The target is a DUF3846 domain-containing protein: MSRTGYSATVTAPSIRALVINSDGSYEVREVDQAPQSFREIVGGMTETVTTDHCTLWCNADHKELGLPFNSMASFLWWKLQPEMEGVDALYGPVIVTGLADEAGDSDPVSEALVGFYENMNAIRSEWVIEDQDPEAGQTP

The starting binder is a nanobody (VHH), numbered sequentially along its chain: QVQLVESGGALVQPGGSLRLSCAASGFTFGIISARWYRQAPGKEREWVAGMSYFTGRTSYEDSVKGRFTISRDDARNTVYLQMNSLKPEDTAVYYCNVDSLGDYWGQGTQVTVSS

Structure prediction before any mutation:
Amino acid sequence: MSRTGYSATVTAPSIRALVINSDGSYEVREVDQAPQSFREIVGGMTETVTTDHCTLWCNADHKELGLPFNSMASFLWWKLQPEMEGVDALYGPVIVTGLADEAGDSDPVSEALVGFYENMNAIRSEWVIEDQDPEAGQTP
Amino acid sequence: QVQLVESGGALVQPGGSLRLSCAASGFTFGIISARWYRQAPGKEREWVAGMSYFTGRTSYEDSVKGRFTISRDDARNTVYLQMNSLKPEDTAVYYCNVDSLGDYWGQGTQVTVSS
Repeated sequence: MSRTGYSATVTAPSIRALVINSDGSYEVREVDQAPQSFREIVGGMTETVTTDHCTLWCNADHKELGLPFNSMASFLWWKLQPEMEGVDALYGPVIVTGLADEAGDSDPVSEALVGFYENMNAIRSEWVIEDQDPEAGQTP
Repeated sequence: QVQLVESGGALVQPGGSLRLSCAASGFTFGIISARWYRQAPGKEREWVAGMSYFTGRTSYEDSVKGRFTISRDDARNTVYLQMNSLKPEDTAVYYCNVDSLGDYWGQGTQVTVSS
């Protein structure tokens, strides 16, 4: 961590973020607000999508890298910004944070958003389990 | 099932105040945002105010800024619209809108501003 060129206080605060992976796994974790930290999570250069409720961070080069469709992150995005459904989608690992504050730093992801996402994810997991066919479940 | 019930609409004189309530029930997913809309006779429904439950940020249509305030009481699952300095052009049916897993609307409450 370098202090050179940083205009804020001595240290940048870590924030709570929701990380959603393409395989449907997710975690809520503390992330340093350094660009390298976000790049390491998304697997490359970052780009952002900003909604009225949160910022979603994803890989800017997902097409070139062939990153897989992230269904759960895309569904969350489309729920928060319905005009984007059928227009664009999210690929690879996605980081969800709050909006930028007055200093330009990201707020932590809200507890209400995490709770909403957890409920949404639980329904999808339940649907996948209930929709499993005994025939399909026999395939190793 | 989700229900939204608006109340508090009334006949009031210009310059008066009203508080509208929107009681929400049946939500299992939490609420993303709440909004108030209004529709005057012969006009299209227009957005009035909104609030994000995730950020707490509020927003208002220009003609009501400084006069109207959206708020909530989570213990009562109720959204409010405080309307001050009411004008005849505020006369409309006011609708509560809540965005959760689905998009939900109340049946509306009539506000009439007239002397």

All structures and effects described here were computed, not measured in experiments.

## Trial 1

The binder mutations were F29S in CDR1 and D99N in CDR3. F29 had packed against the target's helical residues F116, N119 and I123, while D99 formed a salt bridge with target K79. The predicted effect was a tighter hold, and this became the parent sequence.

S29 hydrogen-bonded to N119, N99 only grazed K79, and binder S100 lost its backbone hydrogen bond to K79. A small polar side chain may have suited N119 better than a ring, but the contacts alone did not explain the gain.

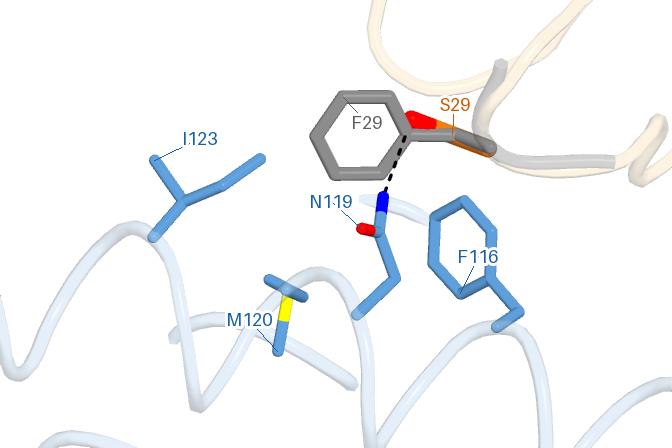
F29S near target F116, N119, M120 and I123, with the old side chain gray, the new one orange and target residues blue. Only one of the repeated predictions is pictured each time, with dashes for its possible hydrogen bonds; the discussion ignores those that don't recur across predictions.

## Trial 2

I32V in CDR1 came with S52L in CDR2. I32 had packed against target H53, K79, L80 and F116, and S52 had packed against and hydrogen-bonded to H53. With both mutations, the complex was predicted to be less stable.

The binder shifted, L52 lay against target loop residues D52 and H53, and V32 retained only F116. Valine, one carbon shorter than isoleucine, probably underfilled the site.

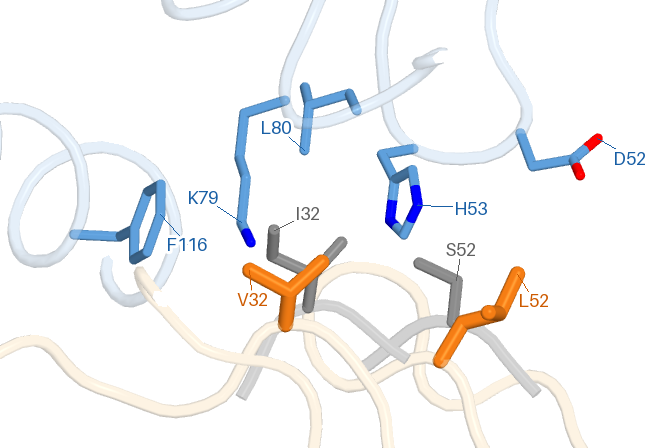
I32V and S52L with target D52, H53, K79, L80 and F116.

## Trial 3

S52L was paired with N99Q, replacing the serine bonded to target H53 and the asparagine grazing target K79. Predicted binding was essentially unaltered, so the parent sequence stayed.

L52 again traded the hydrogen bond for packing on target D52 and H53, and the longer Q99 hydrogen-bonded to the K79 backbone. Leucine seemed tolerable here, pointing toward I32V as the problem in trial 2.

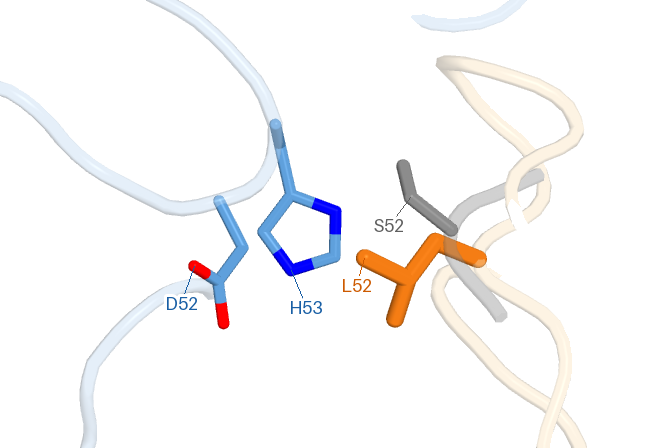
S52L beside target D52 and H53.

## Trial 4

This trial combined S29H, S52T and F54L. The serines had hydrogen-bonded to target N119 and H53, respectively, and F54 in CDR2 had nestled among target H53, L80, A112, L113 and F116. The variant was predicted to be a much weaker binder than the parent sequence.

No reliable binding mode emerged. Leucine may have failed to replace the broad ring in that largely hydrophobic pocket, though either serine mutation could have contributed.

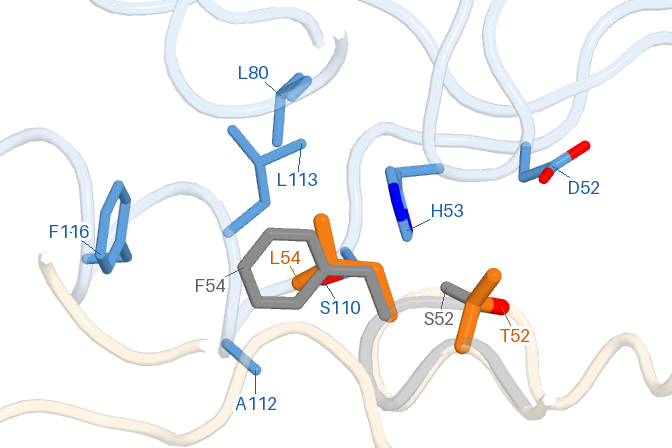
F54L and S52T, overlaid on the parent pose, near target H53, L80, L113 and F116.

## Trial 5

The mutations were S29Y, G30W and F54V. S29 had bonded to target N119, G30 had brushed target F116, and F54 had occupied its pocket. The modelled hold became far looser.

The binder could not be placed confidently. Two bulky aromatics may have crowded CDR1 against the helix, while valine probably left the pocket partly empty.

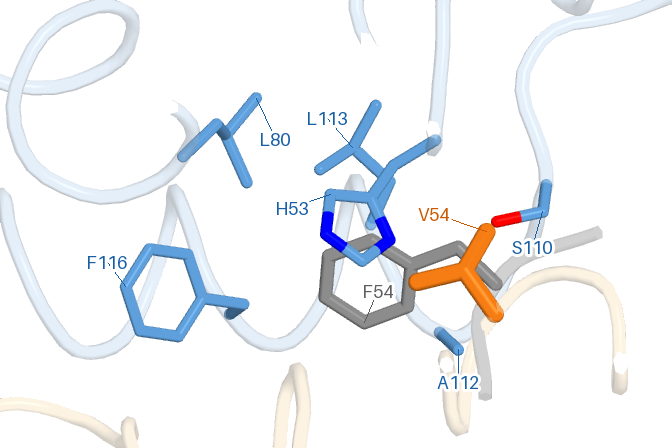
F54V among target H53, L80, A112, L113 and F116.

## Trial 6

I32V returned with S100T and L101V in CDR3. I32 had bridged target H53, K79, L80 and F116, S100 had skimmed K79 and F116, and L101's backbone had hydrogen-bonded to K79. The resulting complex was expected to be much less stable.

V32 lost K79 and L80, the binder moved, and its F54 also lost L80. Backbone bonds from T100 and V101 to K79, plus new CDR2 contacts with target D52, apparently could not compensate for poorer hydrophobic packing.

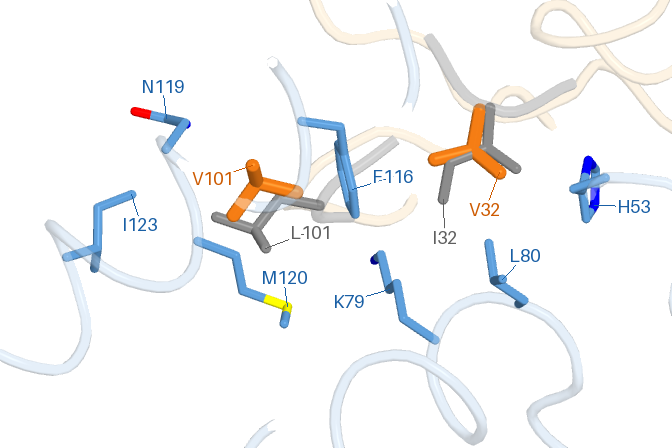
I32V and L101V with target H53, K79, L80, F116 and M120.

## Trial 7

S33I in CDR1 joined N99D and L101F. S33 and N99 had only brushed target H53 and K79, respectively, while L101 bonded to K79 through its backbone. Following these mutations, predicted binding was sharply reduced.

There was no dependable pose to inspect. Added bulk at binder position 33 or 101 might have interfered, but the cause remained unclear.

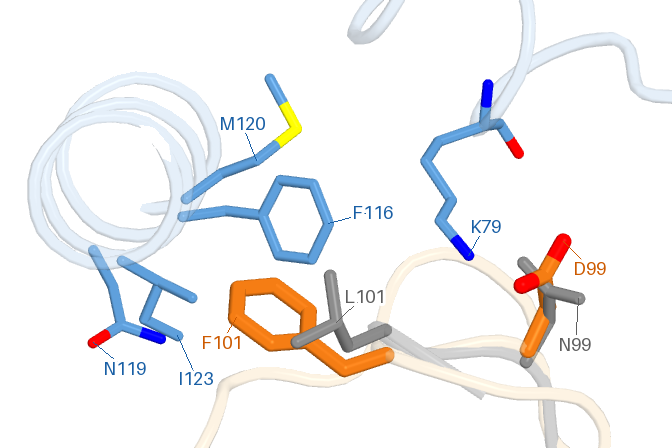
L101F and N99D, overlaid on the parent pose, near target K79, F116 and M120.

## Trial 8

I32L and S52D replaced the isoleucine touching target H53, K79, L80 and F116 and the serine bonded to H53. Carrying both, the binder was predicted to be far weaker.

L32 lost K79, while the new aspartate preserved the H53 contacts. Leucine's different branching may have fitted poorly, and a negative charge near the target's own D52 could have been repulsive.

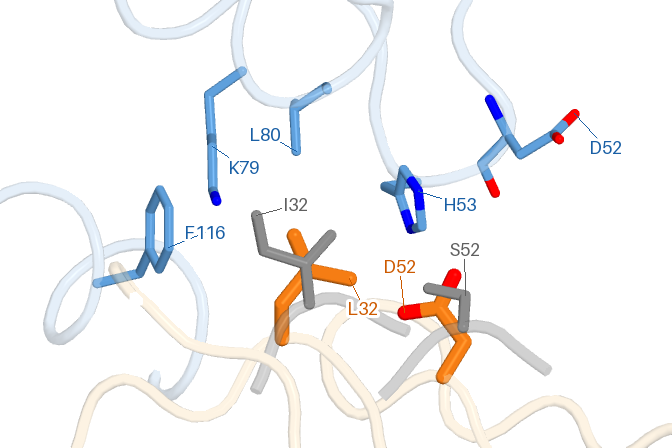
I32L and S52D with target D52, H53, K79, L80 and F116.

## Trial 9

Next came I32H, S52N and R57W. I32 and S52 had both contacted target H53, with I32 also reaching K79, L80 and F116, and R57 in CDR2 had rested on the target's strand residue L99. The computed hold was much looser.

No convincing complex formed. Polar histidine plausibly suited the greasy surface of L80 and F116 poorly, although its effect was not isolated.

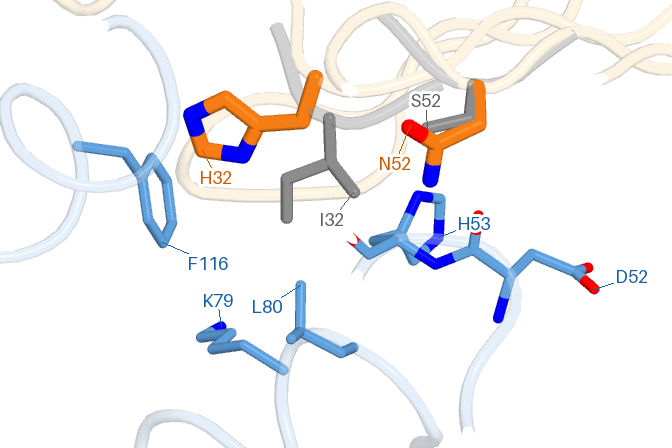
I32H and S52N, overlaid on the parent pose, near target D52, H53, L80 and F116.

## Trial 10

S29E and F54Y altered the serine bonded to target N119 and the ring seated among target H53, L80, A112, L113 and F116. With these, the complex was predicted to be far less stable.

The binder's position was uncertain. The pocket may have lacked room or a partner for tyrosine's hydroxyl, but the charged glutamate could also have been responsible.

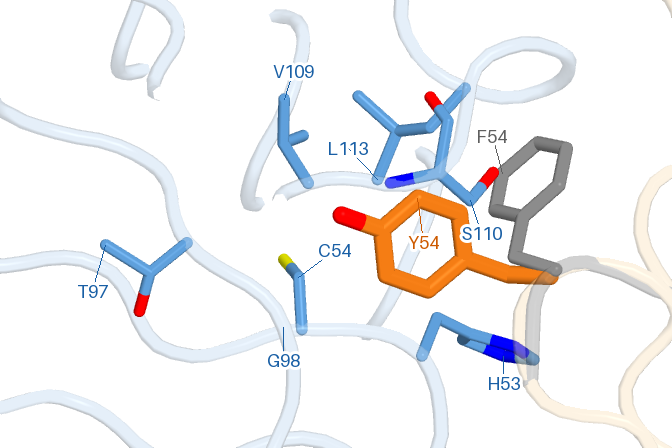
F54Y, overlaid on the parent pose, near target H53, T97, V109 and L113.

## Trial 11

S52L was combined with I31F in CDR1 and G102H in CDR3. S52 had bonded to target H53, whereas I31 and G102 had no consistent target contacts. Predicted binding was enhanced, and the variant became the parent sequence.

L52 packed on target D52 and H53, H102 grazed target K79, and F31 still made no stable contact. Since S52L had brought no gain in trials 2 and 3, the other mutations may have helped by shaping the loops, which the contacts could not establish.

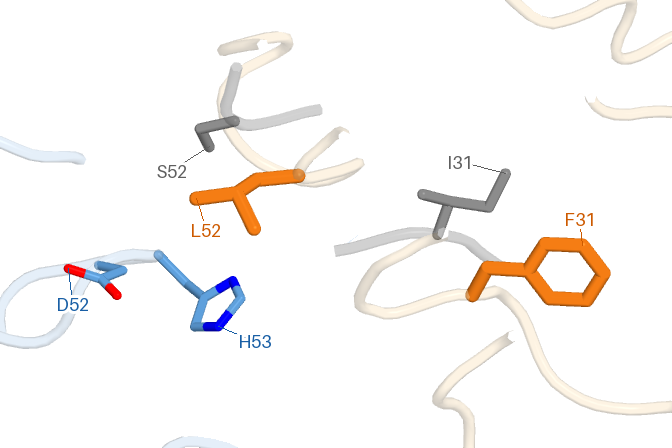
S52L and I31F, with target D52 and H53.

## Trial 12

The mutations were G30S, S100W and L101Y. G30 and S100 had lightly touched target F116, while L101 packed on target F116 and M120 and bonded through its backbone to K79. This variant was predicted to be a stronger binder and was carried forward as the parent sequence.

S30 packed on target A112 and W100 on F116. Y101 kept leucine's contacts and added hydrogen bonds to N119 and the backbones of F116 and M120. Binder T28 took over the N119 hydrogen bond from S29, which now packed there instead. Broader coverage of the helix and tyrosine's hydroxyl plausibly contributed together.

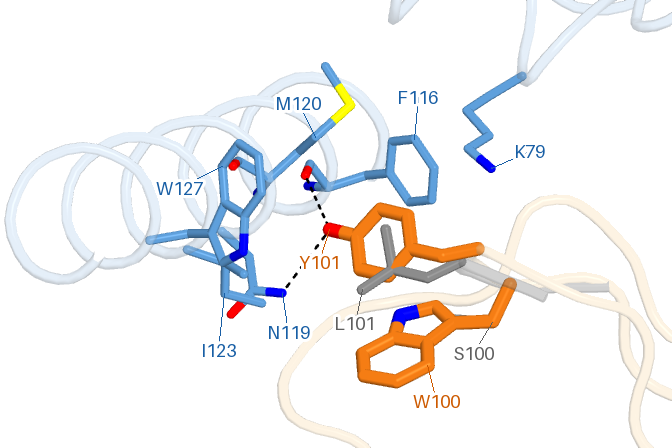
L101Y and S100W with target K79, F116, N119, M120 and I123.

## Trial 13

L52S and N99D restored two starting residues, alongside Y101F. L52 had packed on target D52 and H53, N99 had grazed K79, and Y101 had hydrogen-bonded to the target helix. The predicted hold was far looser.

S52 regained its H53 hydrogen bond and D99 its K79 salt bridge. F101 packed on target F116, N119, M120 and I123 but lost the hydrogen bonds to that helix, which may have outweighed the recovered interactions.

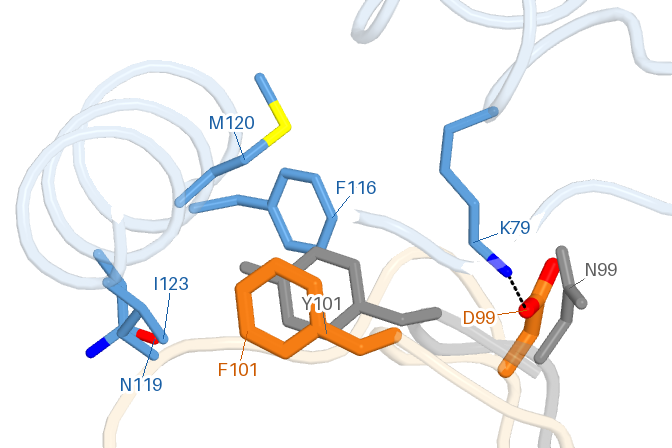
Y101F and N99D with target K79, F116, N119, M120 and I123.

## Trial 14

T28Y and R57W accompanied Y101F. T28 and Y101 had both hydrogen-bonded to target N119, and R57 had just reached target L99. The modelled complex was much less stable.

W57 packed on L99 and F101 extended to target W127, but Y28 merely brushed N119. Extra aromatic packing apparently did not replace the lost hydrogen bonds.

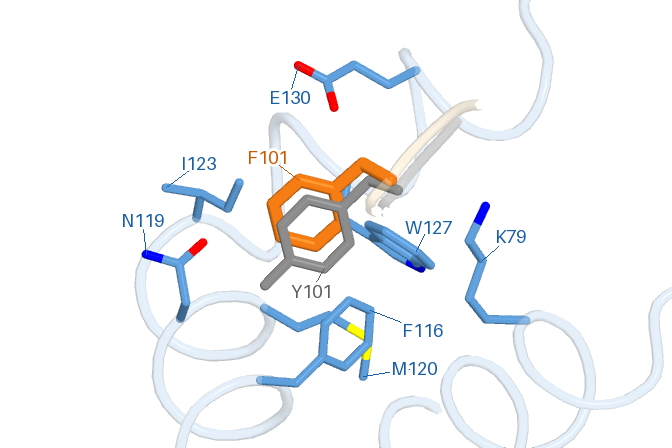
Y101F near target F116, N119, M120 and W127, with the parent overlaid on the new pose.

## Trial 15

Y101F was tried with S33A. Y101 had bonded to target K79, F116, N119 and M120, while S33 had no persistent contact. Following these mutations, predicted binding was reduced.

A33 stayed off the target, and F101 again packed on the helix without hydrogen-bonding to it. This was the clearest evidence for the hydroxyl's value, though S33A could have acted indirectly.

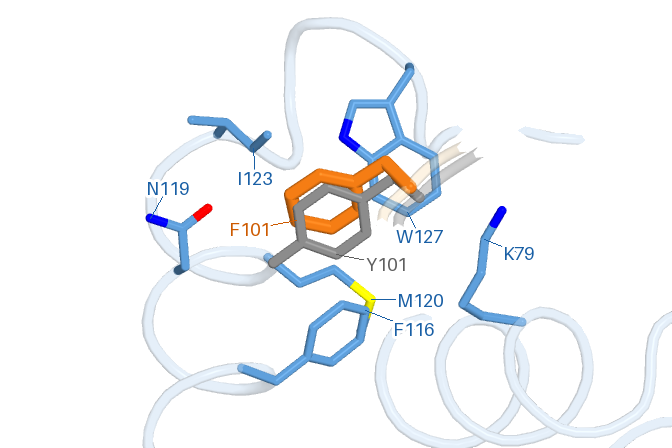
Y101F with target K79, F116, N119, M120 and I123.

## Trial 16

Y53K in CDR2 was paired with Y101F. Binder Y53 had only skimmed target A112, while Y101 held its hydrogen bonds along the helix. The variant was expected to be a far weaker binder.

It had no trustworthy pose. Because F101 had docked in earlier trials, Y53K probably added damage, perhaps by unsettling the loop carrying F54.

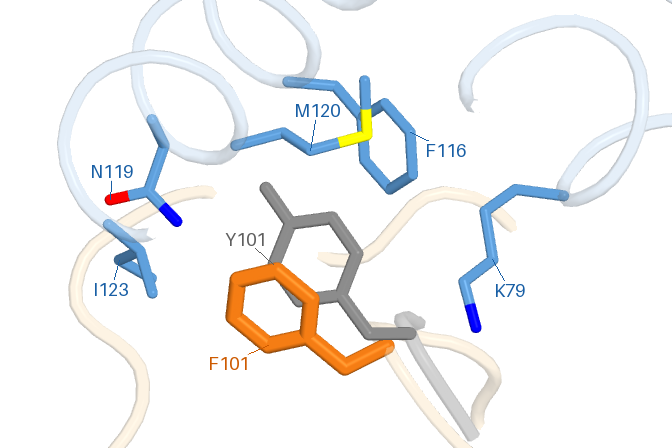
Y101F, overlaid on the parent pose, near target K79, F116, N119 and M120.

## Trial 17

The mutations were T28S, S30R and Y101G. T28 had bonded to target N119, S30 had packed on A112, and Y101 had lain against F116 and M120. The predicted hold loosened greatly.

No binding mode was credible. Glycine removed both ring and hydroxyl, a likely cost, and arginine may have been too large beside A112.

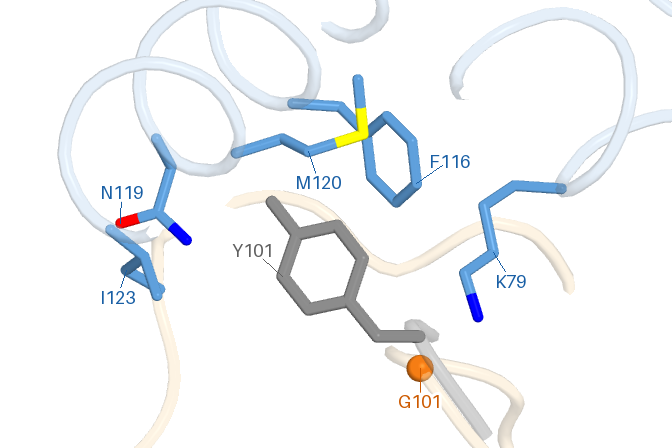
Y101G, overlaid on the parent pose, near target K79, F116, N119 and M120.

## Trial 18

I32L and F54W changed two residues that both packed on target H53, L80 and F116. With the pair, the complex was predicted to be much less stable.

The binder again lacked a reliable placement. Tryptophan may have overfilled the pocket, and I32L had already featured in a losing variant.

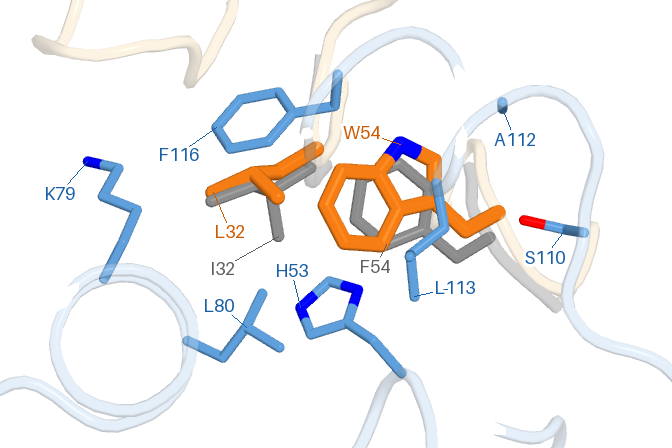
F54W and I32L with target H53, K79, L80, L113 and F116.

## What the target wants

The best design came from trial 12 and was predicted to bind far better than the start, with a confidently modelled interface. It carried F29S, G30S, I31F, S52L, D99N, S100W, L101Y and G102H.

Final sequence: QVQLVESGGALVQPGGSLRLSCAASGFTSSFISARWYRQAPGKEREWVAGMLYFTGRTSYEDSVKGRFTISRDDARNTVYLQMNSLKPEDTAVYYCNVNWYHDYWGQGTQVTVSS

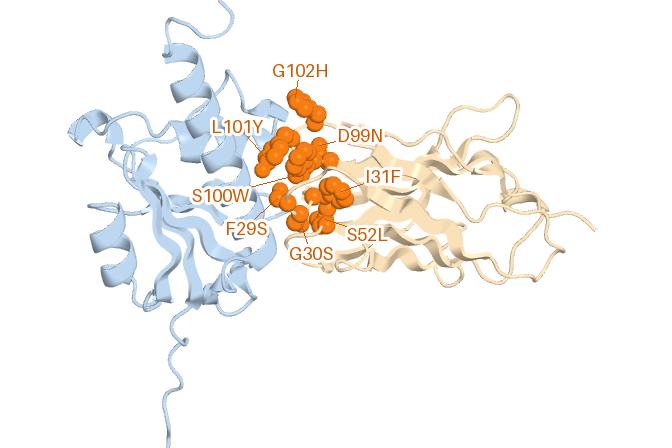
The final complex, with the target pale blue, the binder pale orange and side chains differing from the start as orange spheres.

The predictions favored binder I32 and F54 on the largely hydrophobic patch around target H53, L80 and F116. Every variant replacing either fared worse, although always with other mutations present. They also favored tyrosine at binder position 101, offering a ring for target F116 and M120 and a hydroxyl for hydrogen bonds around N119.

In support, the best model had binder W100 on target F116, small polar residues at binder positions 28 to 30 along the helix, and binder L52 against target D52 and H53. A salt bridge to target K79 appeared dispensable. The predictions argued against reshaping binder positions 32 and 54 or removing the Y101 hydroxyl and, more tentatively, against bulk at 28 to 30 or negative charge near target D52.